# Minibinder variants against Streptococcus ICESt1 ORFQ

A leucine in a loop of the target, Streptococcus ICESt1 ORFQ, marked the spot where the first helix and the tail of a 64-residue minibinder came together. All structures and binding outcomes described here were predicted by computation, and none came from an assay.

Target sequence: MDKKYHNIWYISHNEIYSFIKANNIQVTDYTFEKYFDYIVSKYNIKVIEHHFENDLILGLTMIDELGFSLSYEKESILTRQNFTKCHEIGHIILNHKGSVFTELEENRKPIELEADYFASILLAPDIVLLNHILYENLNFKEISNKLQISHKALSIRLR

Starting binder sequence: MTRREALDVLRRSLEEQYGADAAEVIDSIVDEVDELWRRVAAEAGVDPDDERLEVQIHLYIRRR

Modelled complex:
Amino acid sequence: MDKKYHNIWYISHNEIYSFIKANNIQVTDYTFEKYFDYIVSKYNIKVIEHHFENDLILGLTMIDELGFSLSYEKESILTRQNFTKCHEIGHIILNHKGSVFTELEENRKPIELEADYFASILLAPDIVLLNHILYENLNFKEISNKLQISHKALSIRLR
Amino acid sequence: MTRREALDVLRRSLEEQYGADAAEVIDSIVDEVDELWRRVAAEAGVDPDDERLEVQIHLYIRRR
């Protein structure tokens, strides 16, 4: 990762540390789902499970004077749902500017790459991975299941 | 920007990505975004047609 992403790394790990301290949890008990519940409450995000009639839609975030709302496709597999949630949270926490933007999964604009990087860290934080590997001796499959991320996402993270 | 302005920008962004001859798909996407936003506003007790409300939209979609 280049120097541009050092700030995102710092912000994302600060979010993880804040969450862990605020809830007095052990690092090894961290899951994205627990973090998501915490951040939804912290930012007063309205979370909407929705079945989009258009099967191309993966997620939708709206920001207005009422606050934040985050919609995701409820019929996607859980690992896709978690990535979508985390990606959209990245836009909120990184304060990505812009009134309207769209993202195709394969054509990644710079701010979408930043949100992806944020998401990769929040789904599998460095300190959590270190503890699973070194102190709990979990294998790749066990870590993937415990964190509820795809094997591809975990392999990229461990490079 | 207003809801109407945001939906217009969304439509143009989708036209750039899918091409103008995908109008039916683009209309379907824009209508569904608008419908969901109107429901969220109504549940919050807000007039969904109030043009003083500023809206920002991020749409995450897959390529066909």
């Amino acid at each position: 990762m280049d120097k541009k992403y050092h700030n995102i790394w710092y912000i994302s790990h600060n979010e993880i540390y804040s969450f862990i301290k605020a809830n007095n949890i052990q690092v090894t008990d961290y899951t994205f789902e627990k973090y998501f519940d915490y951040i939804v409450s912290k930012y007063n995000i309205k979370v909407i499970e929705h079945h989009f009639e258009n099967d191309l839609i993966l997620g939708l975030t709206m920001i207005d004077e009422l606050g934040f709302s985050l919609s995701y496709e409820k019929e996607s597999i859980l690992t896709r749902q978690n990535f979508t949630k985390c990606h959209e949270i990245g836009h909120i926490i990184l304060n990505h500017k812009g009134s309207v933007f769209t993202e195709l999964e394969e054509n990644r604009k710079p701010i979408e790459l930043e949100a992806d990087y944020f998401a990769s860290i929040l789904l599998a934080p460095d300190i959590v991975l270190l503890n699973h590997i070194l102190y709990e001796n979990l294998n790749f499959k066990e870590i993937s299941n415990k964190l509820q991320i795809s094997h591809k996402a975990l392999s990229i993270r461990l490079r | 920007m207003t809801r109407r302005e945001a939906l217009d920008v969304l439509r143009r962004s989708l036209e750039e990505q899918y091409g103008a001859d995908a109008a039916e798909v683009i209309d379907s996407i824009v209508d569904e975004v608008d419908e969901l936003w109107r429901r969220v506003a109504a549940e919050a007790g807000v007039d969904p047609d109030d043009e003083r409300l500023e809206v920002q939209i991020h749409l995450y979609i897959r390529r066909r």

That leucine was target L56. From there, the binder's strand ran along target residues L58 to I63, pairing backbone to backbone. Binder helix 1 lay near target V100, while helix 2 crossed target F52, L60 and M62. Each design was made from the parent sequence, meaning the best binder up to that point, and compared with it.

## 1. V9→A/Y60→R

Predicted affinity held about steady with V9→A/Y60→R, and the parent sequence was retained. Alanine in helix 1 still touched target V100. In the strand, arginine kept the backbone bonds to target L58 and G59 but traded some packing for a salt bridge with target E103, close to the like charge of target R108. Gains and losses may have cancelled.

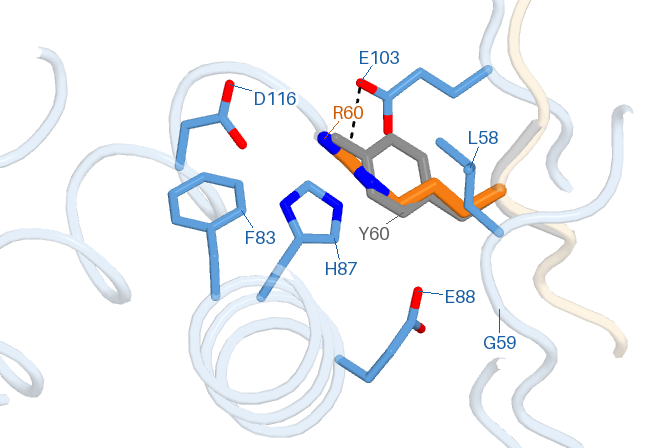
Y60→R beside target L58, G59 and E103, with the old side chain gray, the new one orange and target residues blue. In every panel, a dashed line is a polar contact in that particular model; the discussion ignores those that don't recur across predictions.

## 2. L14→Q/L59→Y

The L14→Q/L59→Y design underperformed in silico and could not be placed reliably on the target. Binder L14 in helix 1 had only grazed target T102, whereas L59 in the strand had rested against target I57 and L60. That made the bulky tyrosine the likelier cause, although the changes were not separated.

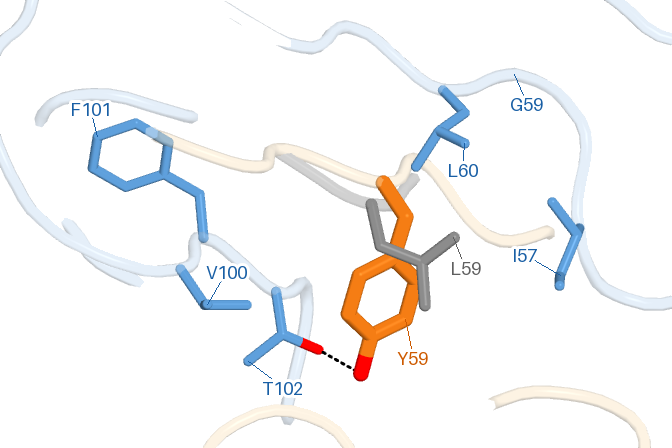
L59→Y among target I57, L60, V100 and F101.

## 3. L59→H

On its own, L59→H was expected to reduce affinity. No dependable complex emerged, so the new contacts were unknown. A polar imidazole ring was probably a poor match for the aliphatic surface of target I57 and L60.

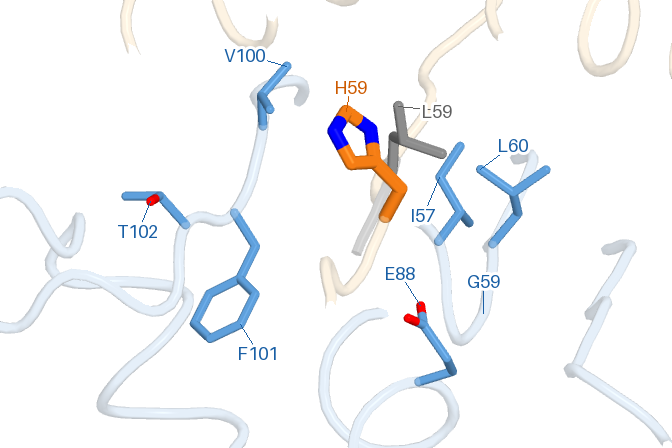
L59→H with target I57, L60, E88 and F101.

## 4. I57→D/L59→W

Predicted affinity decreased with I57→D/L59→W, and the binding geometry became uncertain. Binder I57 had lain lightly against target L60, M62, V100 and their neighbours. Aspartate may have brought an unpaired charge into that largely hydrophobic area, while tryptophan may have crowded the space leucine had filled. Either strand change could have been responsible.

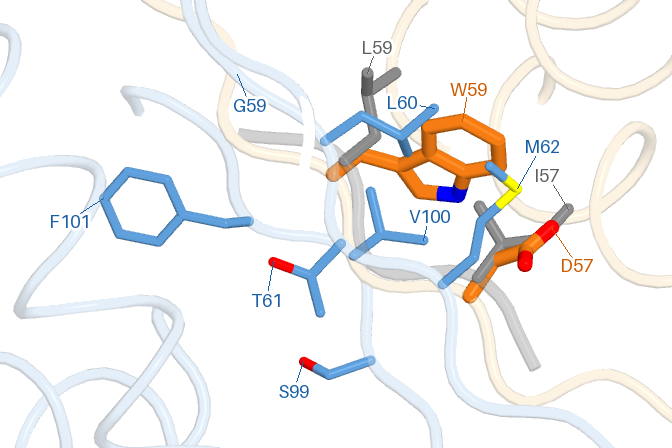
I57→D/L59→W near target L60, M62, V100 and F101.

## 5. A6→T

A6→T made no appreciable difference in silico and was not carried forward. In helix 1, alanine had brushed target V100, and threonine brushed target S99 instead. Contacts appeared elsewhere, including a hydrogen bond from binder S28 to target N54, without a predicted benefit.

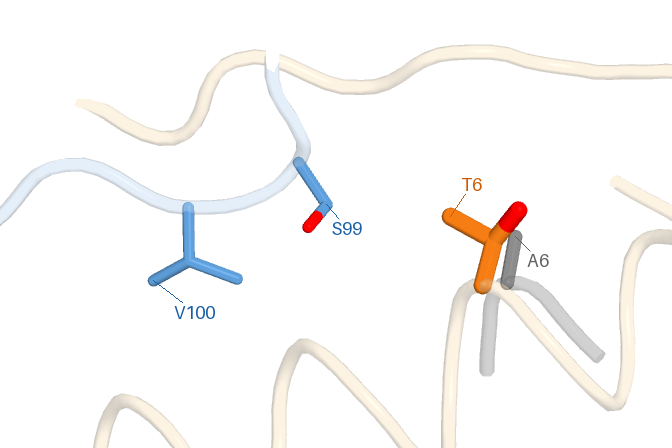
A6→T next to target S99 and V100.

## 6. I29→R/E54→S

Predicted affinity decreased sharply with I29→R/E54→S, leaving no credible bound arrangement. Binder I29 in helix 2 had packed against target N54 and I57, while E54 in the binder's loop had only skimmed target I63 to E65. Putting a long, charged arginine at a packed position was the more plausible cause, but it was never tested alone.

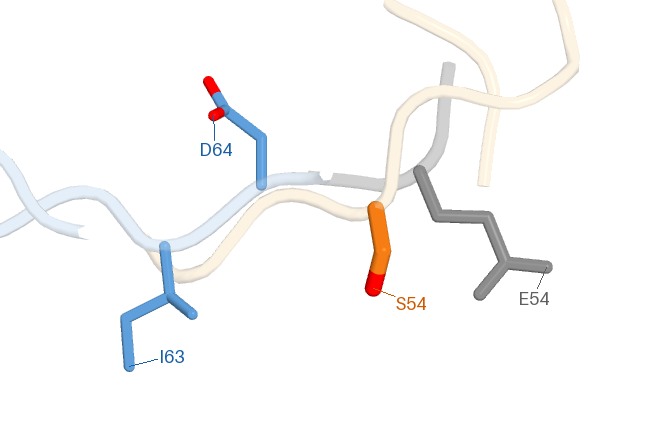
E54→S near target I63 and D64, with the variant laid onto the earlier design's pose.

## 7. L59→S

L59→S underperformed in silico, again without a trustworthy placement. Serine was probably too small and polar to cover target I57 and L60. Together with the histidine, tyrosine and tryptophan designs, this suggested that the position needed both the hydrophobicity and the shape of leucine.

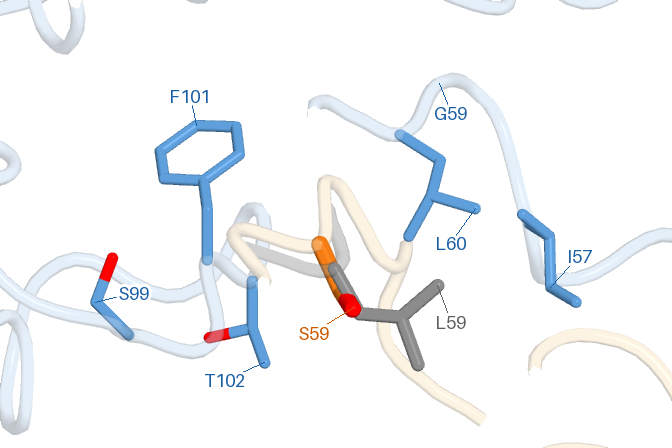
L59→S among target I57, G59, L60 and F101.

## 8. M1→W

With M1→W, predicted affinity stayed about level, so methionine remained. It had touched target S99, whereas tryptophan found no lasting partner, perhaps because the chain end was mobile. Elsewhere, binder H58 gained contacts with target H96 and K97, and binder Q17 lost its packing against target L104.

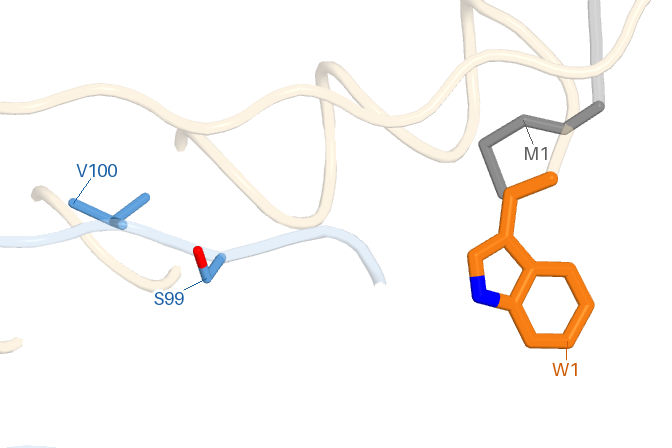
M1→W with target S99 and V100.

## 9. E54→N

The E54→N design roughly matched the parent sequence in silico and was set aside. Asparagine formed hydrogen bonds with target E65, which the loop's glutamate had hardly reached. Such bonds on a surface compete with water, which may explain why they added so little.

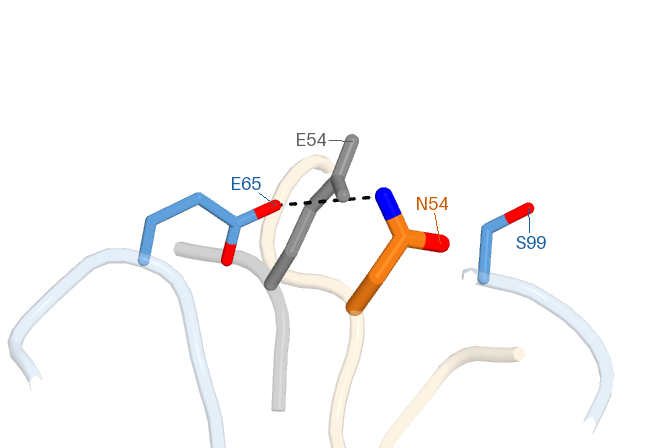
E54→N with target E65 and S99.

## 10. A6→F

A6→F was expected to reduce affinity, and the binder had no well-defined position on the target. Alanine had made only glancing contact with target V100. Since threonine had been tolerated, this part of helix 1 seemed to have room for a modest side chain but not a phenyl ring.

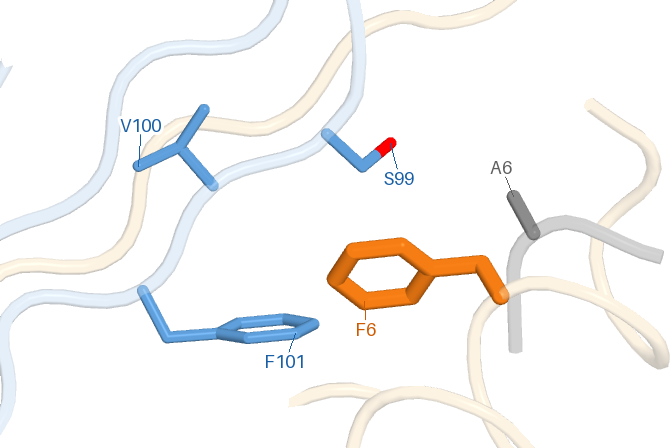
A6→F beside target S99, V100 and F101.

## 11. Y18→V

Y18→V left predicted affinity essentially unchanged and was not adopted. Tyrosine in helix 1 had leaned on target L56, while the shorter valine only grazed target L104. New packing along the strand, from binder Q56 to target G98 and binder I57 to target V100, may have compensated.

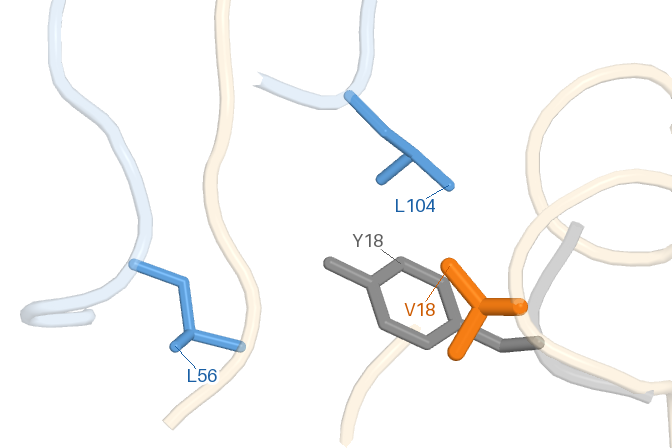
Y18→V near target L56 and L104.

## 12. E54→L

E54→L was about neutral in silico, and the parent sequence stood. Like glutamate, leucine scarcely touched target I63, D64 and E65. This loop position had now accepted both a polar and a hydrophobic replacement, strengthening the suspicion that I29→R had driven the loss in design 6.

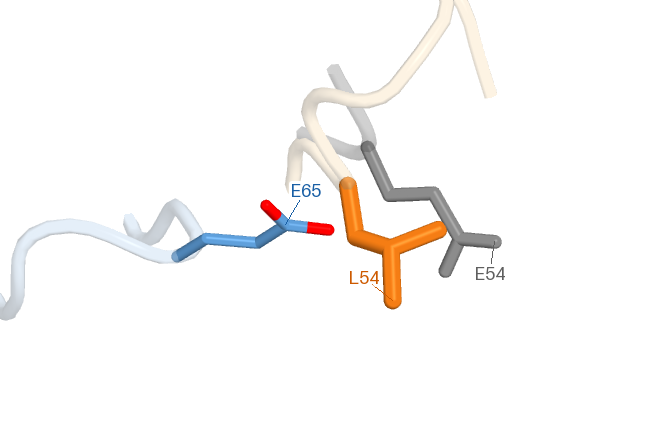
E54→L beside target E65.

## 13. W37→Y

Predicted affinity increased with W37→Y, and this design became the parent sequence. Both rings, projecting from helix 2, packed against target M62 and hydrogen-bonded to target D64, so the local contacts did not explain the gain.

Elsewhere, binder L10 reached target S99, and binder S13 and L14 reached target F101. Binder Q17 let go of target T102 and L104. The smaller ring may have allowed the helices to settle differently.

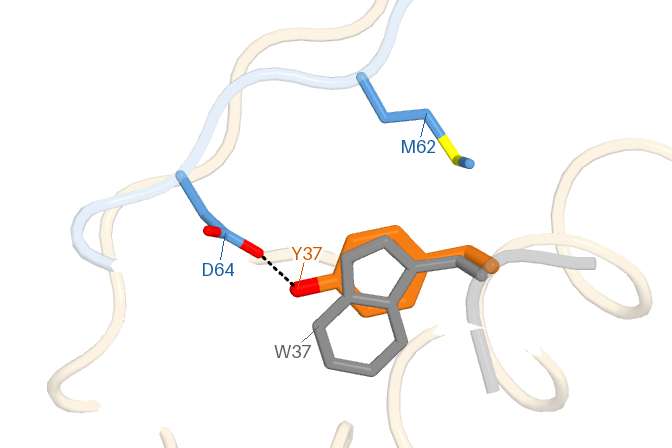
W37→Y with target M62 and D64.

## 14. S13→F

The S13→F design underperformed the new parent sequence in silico. Serine in helix 1 had sat against target F101, but phenylalanine met target T102 instead. Binder V9 and L10 lost target S99, and binder L14 lost target F101, suggesting that the large ring had propped the helix away from this surface.

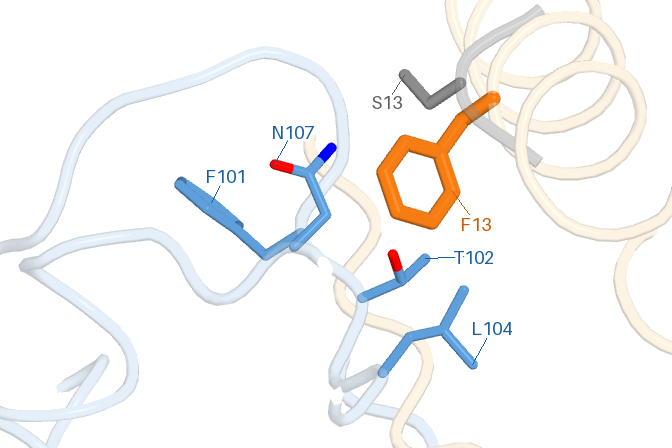
S13→F among target F101, T102, L104 and N107.

## 15. L53→Y

Predicted affinity decreased after L53→Y. Tyrosine in the binder's loop packed against target E65, which leucine had only brushed in the parent sequence. However, the helix 1 contacts with target S99 and F101 that had accompanied W37→Y disappeared, while several starting contacts returned. The added local packing apparently did not pay for this wider rearrangement.

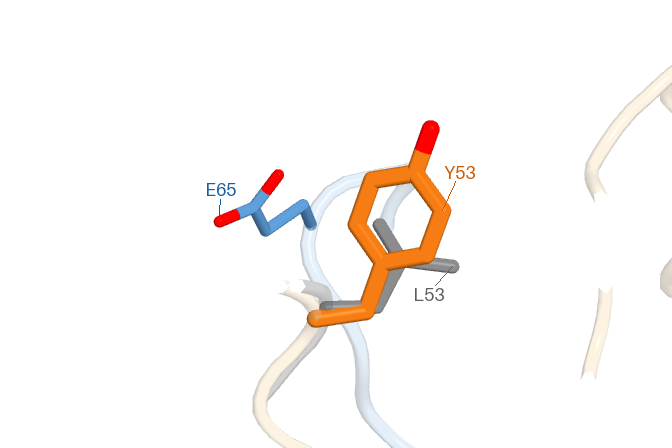
L53→Y next to target E65.

## 16. A41→I

A41→I was expected to enhance affinity and was carried forward with W37→Y. Alanine in helix 2 had made no persistent target contact, whereas isoleucine reached target L66, a natural partner for a branched hydrocarbon. Nearby, binder L53 also gained target L66, and binder V55 met target D64. This cluster seemed to outweigh the loss of helix 1 contacts with target S99 and F101.

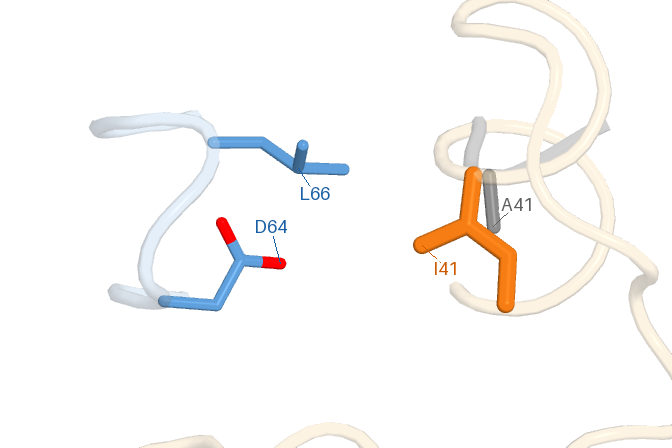
A41→I beside target D64 and L66.

## 17. Y18→F/R63→P

Y18→F/R63→P outperformed the parent sequence in silico, and both changes were kept. Phenylalanine preserved the helix 1 contact with target L56 without the hydroxyl. In the tail, proline exchanged arginine's salt bridge with target E106 for packing against target L104, and may also have stiffened the chain.

Binder L59 gained target V100, although binder I61 lost a backbone bond to target E103. Neither change was tested alone, so neither could take the credit.

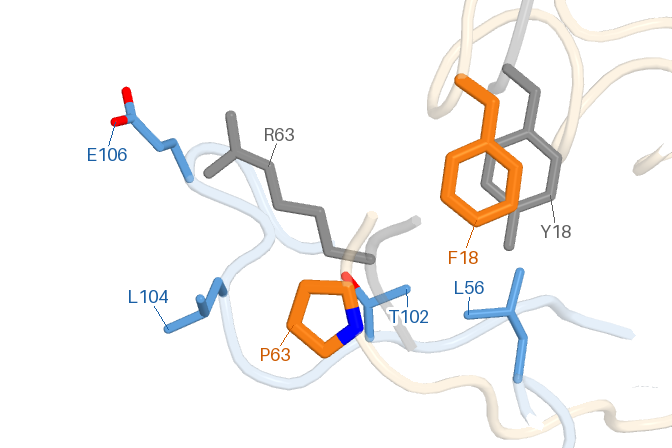
Y18→F/R63→P with target L56, T102, L104 and E106.

## 18. Y60→L

Y60→L was expected to reduce affinity and was dropped. Leucine maintained the strand's backbone bonds to target L58 and G59, along with much of the packing. It lacked the tyrosine's contacts with target F83 and F101 and its hydrogen bonds to target R80 and E103. In this parent sequence, the partly polar pocket appeared to favor a ring tipped with a hydroxyl.

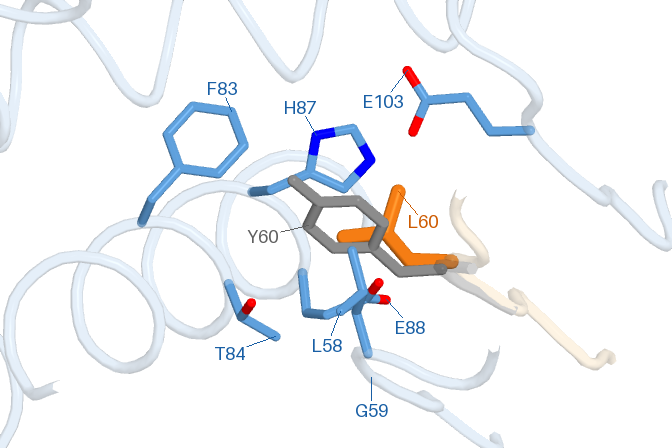
Y60→L among target L58, G59, F83, T84 and E103.

## 19. Y60→R/I61→V

Predicted affinity decreased with Y60→R/I61→V, and neither strand change was kept. Arginine again formed a salt bridge with target E103 near the positive target R108, but lost tyrosine's contacts with target R80, T84 and F101. Valine still touched target L56 but missed target V100, and its backbone bond moved from target F101 to E103.

Design 1 had also carried Y60→R, with no net predicted cost. The difference could have come from the accompanying changes, or from tyrosine having more contacts to lose by this stage.

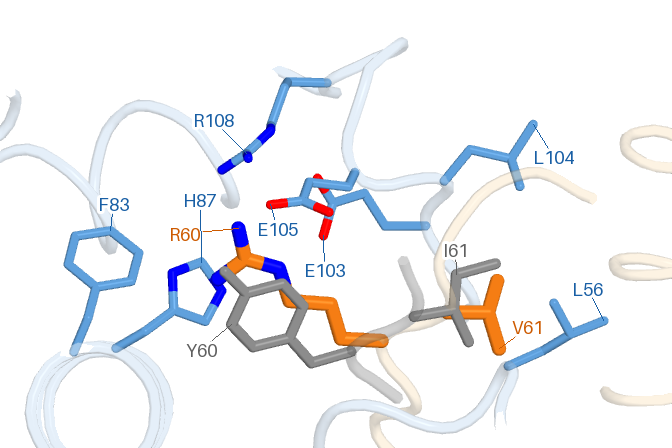
Y60→R/I61→V near target L56, F83, E103 and R108.

## The best design and what the target favored

Design 17 was the best overall, combining Y18→F/W37→Y/A41→I/R63→P. It outperformed the starting binder in silico by a wide margin, and its interface was predicted with confidence.

Final binder sequence: MTRREALDVLRRSLEEQFGADAAEVIDSIVDEVDELYRRVIAEAGVDPDDERLEVQIHLYIRPR

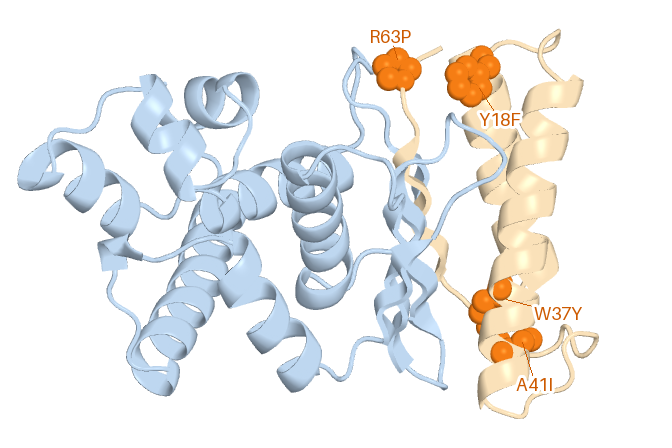
The whole final complex, with the target pale blue, the binder pale orange and the side chains that differ from the start as orange spheres.

The predictions favored a binder strand, Q56 to I61, that made backbone bonds with target L58 to I63 on one side and target S99 and F101 on the other. Within it, they preferred leucine at position 59 against target I57 and L60, and tyrosine at position 60 for both packing and hydrogen bonding. Binder H58 lay against target H91, and binder I61 spanned target L56 and V100.

Along helix 2, the favored design covered target F52, I57, L60 and M62 with hydrophobic I29, V33 and L36, flanked by polar contacts from binder E32 and E43. The clearest predicted gains came from tyrosine at position 37, facing target M62 and D64, and isoleucine at position 41, reaching target L66. Binder F18 and P63 were favored as a pair, offering nonpolar surfaces to target L56 and L104.

Single changes at binder positions 1 and 54 made little difference. The predictions argued against polar or aromatic replacements for binder L59, large rings at positions 6, 13 and 53, and probably a charged side chain at position 29.